# Nanobody replacements against UPF0235 protein UV02_C0005G0003

The target is UPF0235 protein UV02_C0005G0003 from Candidatus Kuenenbacteria, possibly a single domain of it: MIIKAKVTPKAKVNKVTQLDDTHFEIHTMAAPDKGKANDAMIKLLAKHLGLSPSSFNIIKGATSRHKLVRIK

The starting binder is a nanobody (VHH): QVQLQESGGGLVQAGGSLRLSCAASGSISRFFIIGWYRQAPGKLRELVAAIFRPGDTIYADSVKGRFTISRDNAKNTVYLQMNSLKAEDTAVYYCNAREVRGGEPYDYWGQGTQVTVSS

The two are predicted to dock like this:
Amino acid sequence: MIIKAKVTPKAKVNKVTQLDDTHFEIHTMAAPDKGKANDAMIKLLAKHLGLSPSSFNIIKGATSRHKLVRIK
Amino acid sequence: QVQLQESGGGLVQAGGSLRLSCAASGSISRFFIIGWYRQAPGKLRELVAAIFRPGDTIYADSVKGRFTISRDNAKNTVYLQMNSLKAEDTAVYYCNAREVRGGEPYDYWGQGTQVTVSS
Repeated sequence: MIIKAKVTPKAKVNKVTQLDDTHFEIHTMAAPDKGKANDAMIKLLAKHLGLSPSSFNIIKGATSRHKLVRIK
Repeated sequence: QVQLQESGGGLVQAGGSLRLSCAASGSISRFFIIGWYRQAPGKLRELVAAIFRPGDTIYADSVKGRFTISRDNAKNTVYLQMNSLKAEDTAVYYCNAREVRGGEPYDYWGQGTQVTVSS
């Protein structure tokens, strides 16, 4: 399963908005640097989907706001 | 409001097969993910298999190649075909479905069905 995630770091709140079956918008209070926003995104997605964070891998866009994430 | 009811559990010898059913009281097309979880005594509940609304599936490593999740939208039912059963598959199996309302996820659980694999 591959999803598209748009990440907004340093947001006022942590929030996941599911736009459709494969498109997600994530707001995180985490800073954008050193993988902090990526880690926060994975935790938020895992909670939203009811899956373990270990199920998620960023396959493209690790340094971009627009990411492809594989769910295994 | 949505009710999920599991069926098809029972006692089976190792190497045997069972098919679990999860019948929903409403349309399953409203759920973006439907999955099977299991819990053995003294262990944490774990994901076994899930099916996403587009049709993509995921499986726990311990069941890959032996278990198959499928669905029938017309019958509002999700299935777990369990082949080559092992003693370690003994657990209560739960159906879970998740939907989004107002941007927030809500989930629903069945009451569980016991699967017991004898050696």

The target site includes strand residues M1, Q18 and I71, helix residues K47, H48 and L49, and loop residues D21, G50, L51 and K72. The binder meets it with all three CDRs and with framework residues Y37, which hydrogen-bonds to the G50 backbone, and L47, which rests on L51. Numbering is sequential along each chain, with no antibody scheme applied. All structures here are predicted, and every outcome is computed from them rather than measured.

## Round 1: F32V

Binder F32, in CDR1, lies against target Q18 and L49. With valine there, the design comes out ahead in the prediction, and the replacement is kept. V32 only grazes target Q18 and D21, so the contacts do not explain the gain.

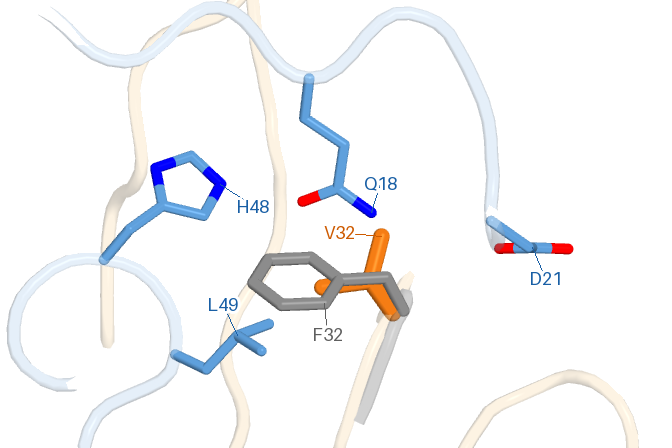
F32V beside target Q18, D21, H48 and L49, with the old side chain in gray, the new one in orange and target residues in blue. The close-ups each come from a single predicted structure, whose polar contacts are dashed; the text goes by what most predictions agree on, which may be fewer bonds.

## Round 2: I33L

Binder I33, also in CDR1, rests on target L51. The leucine variant falls behind in the prediction and is dropped. L33 still meets L51 and is similarly hydrophobic, so the difference may lie in shape, with β-branched isoleucine fitting more closely.

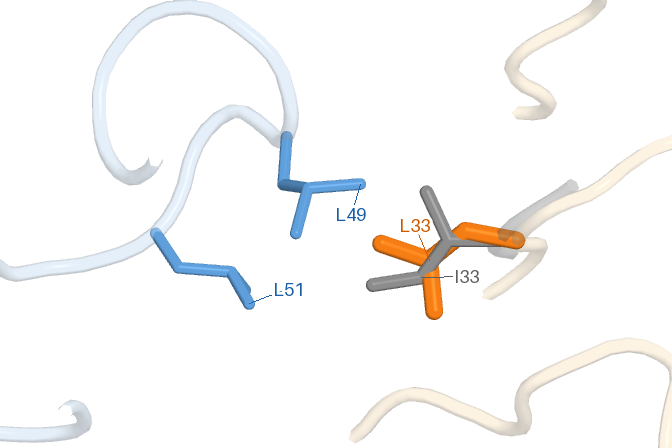
I33L with target L49 and L51.

## Round 3: D107Q

Binder D107, in CDR3, has no consistent contact with the target. The prediction puts the glutamine variant ahead, making it the best design so far. Q107 has no consistent contact either, but binder V32 settles against target Q18, binder F52 reaches target L49, and binder E104 forms a salt bridge with target K15. Removing the negative charge may act indirectly, by changing how CDR3 sits.

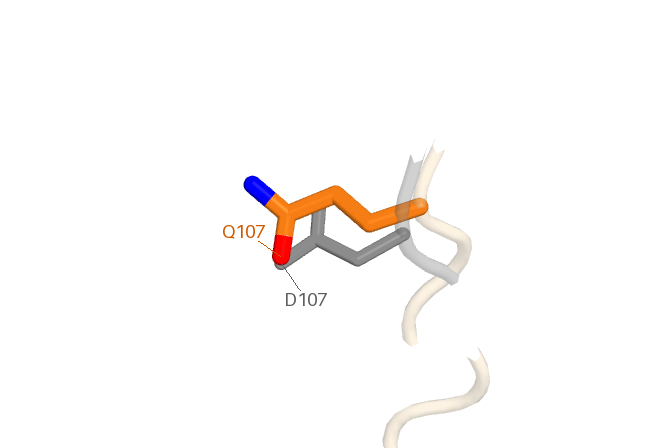
D107Q, with no target residue near enough to draw.

## Round 4: P54T

Binder P54, in CDR2, contacts target M1 and D21. Threonine leaves the design far behind in the prediction, and proline stays. T54 keeps the D21 contact but loses M1, and the salt bridge from binder E104 to target K15 disappears. Proline probably both restrains the CDR2 turn and offers the methionine a nonpolar surface.

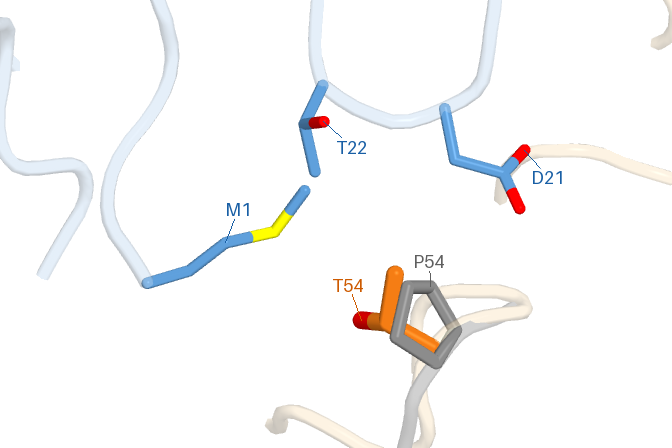
P54T with target M1, D21 and T22.

## Round 5: D56S

Binder D56, further along CDR2, also lies against target M1. The serine variant comes out far behind in the prediction and is discarded. It cannot be placed reliably on the target, so its contacts are unknown. The aspartate may help hold the turn in the shape that receives M1.

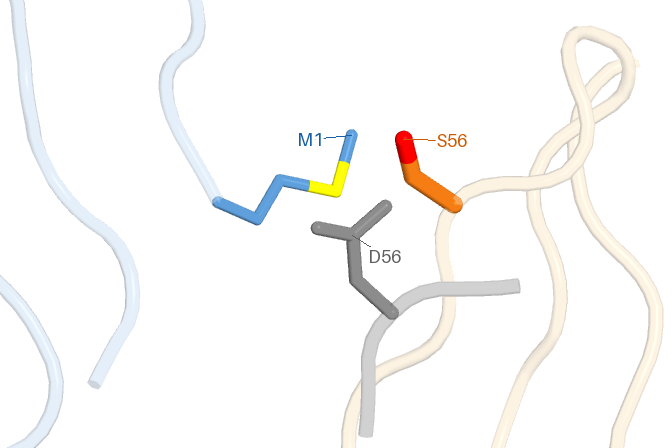
D56S with target M1.

## Round 6: R98H

Binder R98, in CDR3, hydrogen-bonds to the backbone of target H48 and L49 and leans on L49. Histidine puts the design far behind in the prediction, so arginine remains. No dependable binding geometry emerges. Arginine is well suited to the carbonyls exposed at the end of a helix, and the shorter, mostly neutral histidine probably cannot serve them as well.

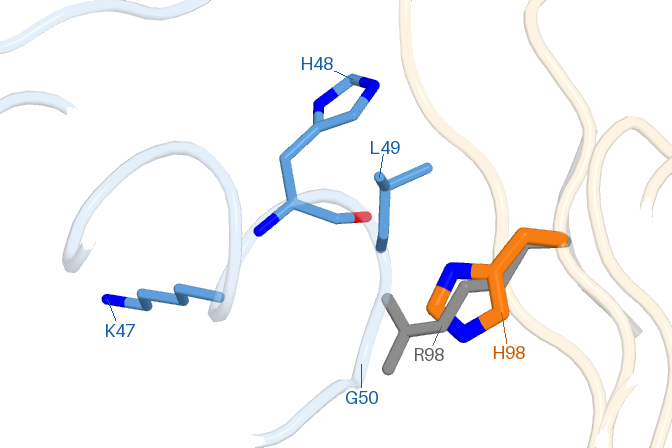
R98H, with the variant laid onto the earlier design's pose, beside target K47, H48, L49 and G50.

## Round 7: F52W/E104D

Binder F52, in CDR2, sits among target M1, L49 and I71, while binder E104, in CDR3, pairs with target K15. In the prediction the double variant lands far behind, and neither replacement is kept. Its position on the target is uncertain. Tryptophan could crowd the hydrophobic patch, or aspartate could fall short of K15, but the effects cannot be separated.

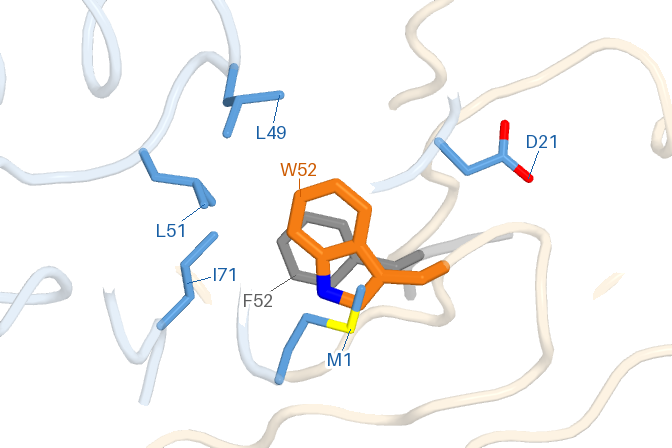
F52W with target M1, D21, L49, L51 and I71.

## Round 8: P54S

Serine now takes the place of binder P54, which touches target M1 and D21. This variant finishes far behind in the prediction and is set aside. The modelling finds no convincing placement for it. Together with P54T, this suggests that a small hydroxyl-bearing residue cannot supply the rigidity or nonpolar surface of the proline ring.

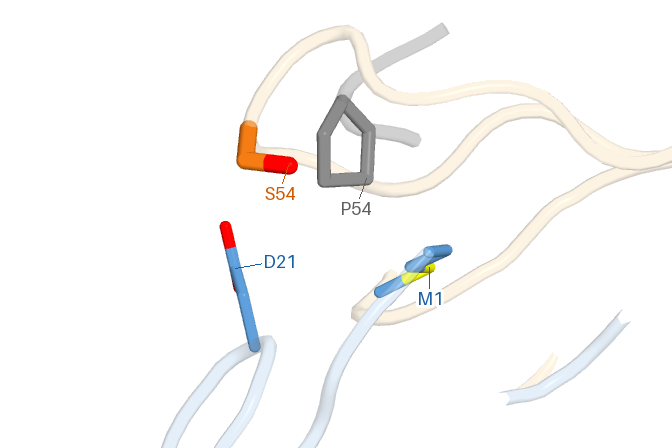
P54S with target M1 and D21.

## Round 9: V32F/V100S

Binder V32 in CDR1 and V100 in CDR3 both contact target Q18, and the first replacement restores the starting phenylalanine. The pair comes out ahead in the prediction, and both are carried forward alongside D107Q.

F32 now spans target Q18, H48 and L49, while S100 only brushes Q18. The design gives up hydrogen bonds from binder R98 to the target L49 backbone and between the backbones of binder G103 and target Q18, as well as the E104 salt bridge to target K15. A smaller residue at 100 may let the ring sit better, which would reconcile this with round 1, but neither replacement can be credited alone.

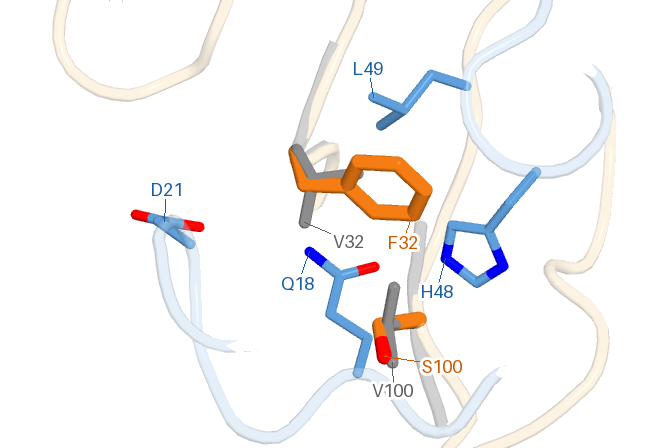
V32F/V100S with target Q18, D21, H48 and L49.

## Round 10: R98I

In the best design so far, binder R98 hydrogen-bonds to the backbone of target K47 and H48 and lies along L49. The prediction places the isoleucine variant far behind, and it is dropped. I98 retains the L49 contact, but its side chain cannot form hydrogen bonds. Binder F32 shifts from target H48 toward M1, D21 and F24, while binder F52 and P54 lose target L49 and D21, respectively. Arginine's polar tip appears to anchor the binder at the helix end.

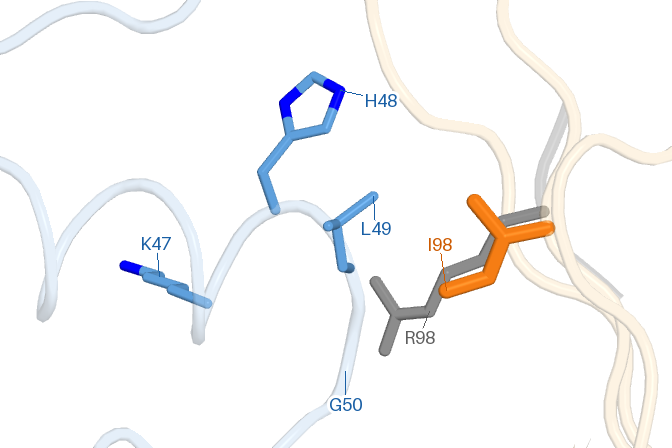
R98I with target K47, H48, L49 and G50.

## Round 11: F32S

Binder F32 covers target Q18, H48 and L49. With serine, the design drops far behind in the prediction, so phenylalanine is retained. S32 makes only glancing contact with Q18, and binder F52 and I58 lose target L49 and I71, respectively. Binder R98 regains its bond to the L49 backbone and S100 moves against Q18, without making up the loss. Since valine did well in an earlier background, position 32 may need nonpolar character more than a ring as such.

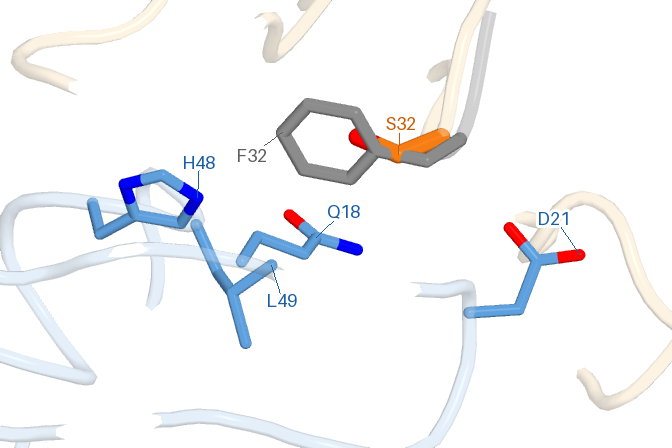
F32S with target Q18, D21, H48 and L49.

## Round 12: G103S

Binder G103, in CDR3, lightly touches target V16 and H48. Adding a serine side chain sends the design far behind in the prediction, and glycine stays. S103 contacts target K15, but binder F32 moves from H48 toward M1, D21 and F24. Binder F52 also loses target L49, and R98 loses its bond to the K47 backbone. The loop may depend on the flexibility or small size of glycine.

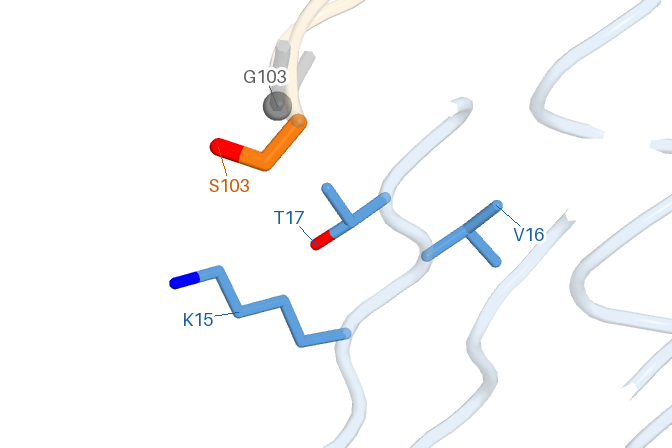
G103S with target K15, V16 and T17.

## Round 13: P105K

Binder P105, in CDR3, rests against target H48. Lysine comes out behind in the prediction and is not adopted. K105 finds no lasting partner, and binder F32 again leaves H48 for M1, D21 and F24. Binder F52 and I58 lose target L49 and I71, respectively. The compact proline ring probably supports the histidine better than a flexible, charged chain.

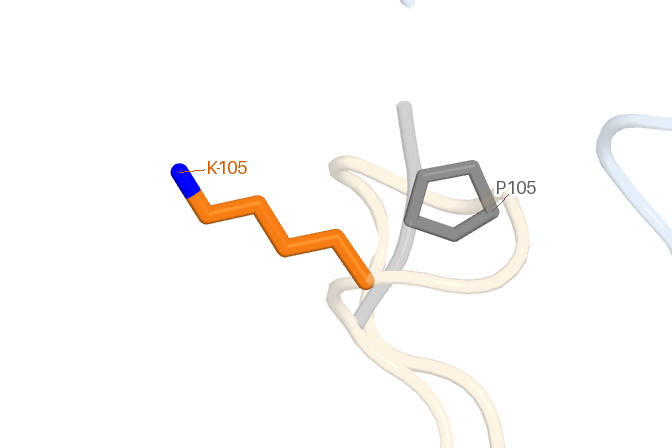
P105K, with the old binder laid onto the new pose and no target residue near enough to draw.

## Round 14: R53N

Binder R53, in CDR2, lies against target D21 and forms a salt bridge with it. The asparagine variant trails in the prediction, so arginine is kept. N53 still touches D21 and hydrogen-bonds to it, which suggests that a neutral bond only partly substitutes for the charge pair.

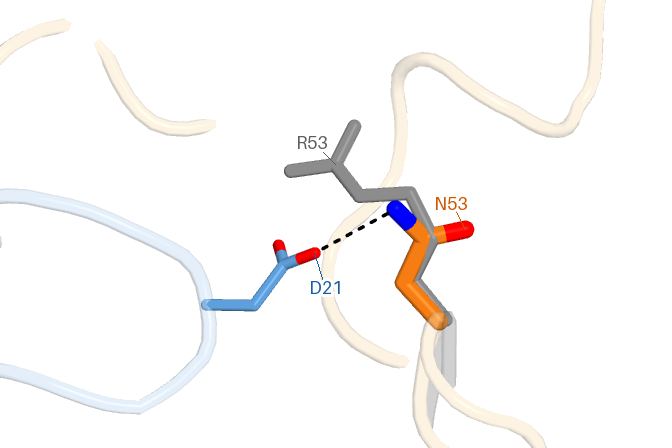
R53N with target D21.

## Round 15: G103R

Arginine is tried in place of binder G103, with its light contacts to target V16 and H48. The result is far behind in the prediction and is discarded. R103 merely skims target K15, V16 and H48, and binder I58 loses target I71. Repulsion from K15 is possible, but neutral serine also fared poorly, so the loss of glycine is the simpler explanation.

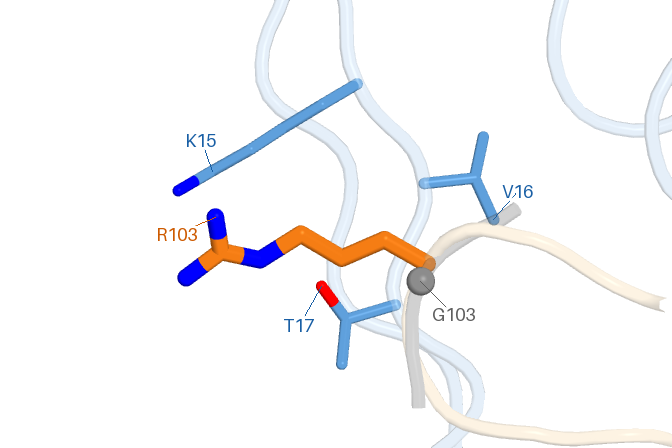
G103R with target K15, V16 and T17.

## Round 16: F52K/S100T

Binder F52 is surrounded by target M1, L49, L51 and I71, whereas binder S100 is in slight contact with target Q18. Together the replacements come out far behind in the prediction, and both are dropped. The variant has no trustworthy placement on the target. Burying a lysine among nonpolar residues is a plausible cause, although a contribution from T100 cannot be excluded.

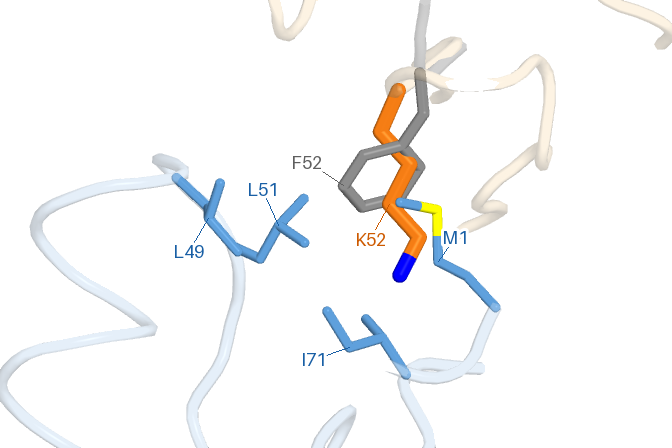
F52K, with the variant laid onto the earlier design's pose, beside target M1, L49, L51 and I71.

## Final design

The best design overall is the one from round 9: QVQLQESGGGLVQAGGSLRLSCAASGSISRFFIIGWYRQAPGKLRELVAAIFRPGDTIYADSVKGRFTISRDNAKNTVYLQMNSLKAEDTAVYYCNARESRGGEPYQYWGQGTQVTVSS

With F32 restored, it differs from the start by V100S/D107Q. It comes out far ahead of the start in the prediction, and its interface is modelled with confidence, including a backbone hydrogen bond between binder G102 and target Q18.

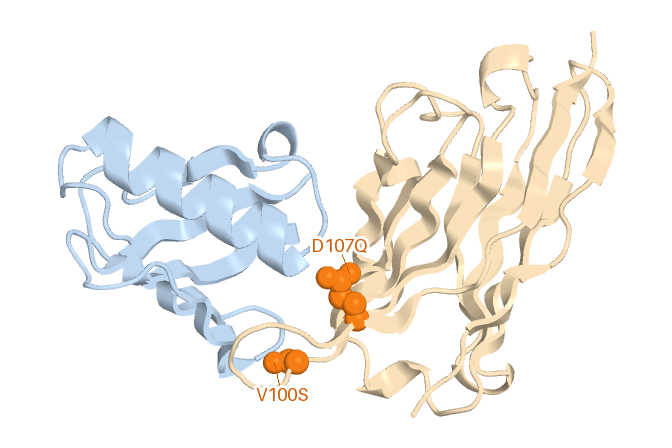
The whole final complex, with the target in pale blue, the binder in pale orange and side chains that differ from the start as orange spheres.

## What the predictions favor

The predictions favor nonpolar cover for target M1, L49, L51 and I71. Binder F52 sits at the center of this patch, though it was only replaced in paired changes. Around it, isoleucine is preferred to leucine at 33, and position 32 suits a hydrophobic residue, with phenylalanine reaching target Q18, H48 and L49. Binder Y37, L47 and I58 complete the surface but were never varied.

At the edges, the predictions favor arginine at binder 98 for the backbone at the target's helix end, and at 53 for the charge of target D21. They also favor P54 and D56 beside target M1, P105 against target H48, and glycine at 103. Neutral glutamine is preferred to aspartate at 107, and serine at 100 is supported only in combination with F32.

The changes to avoid are serine at binder 32 or 56, serine or threonine at 54, a side chain at 103, lysine at 105, and loss of either arginine. Tryptophan and lysine at 52 are suspect as well, although neither was tested alone.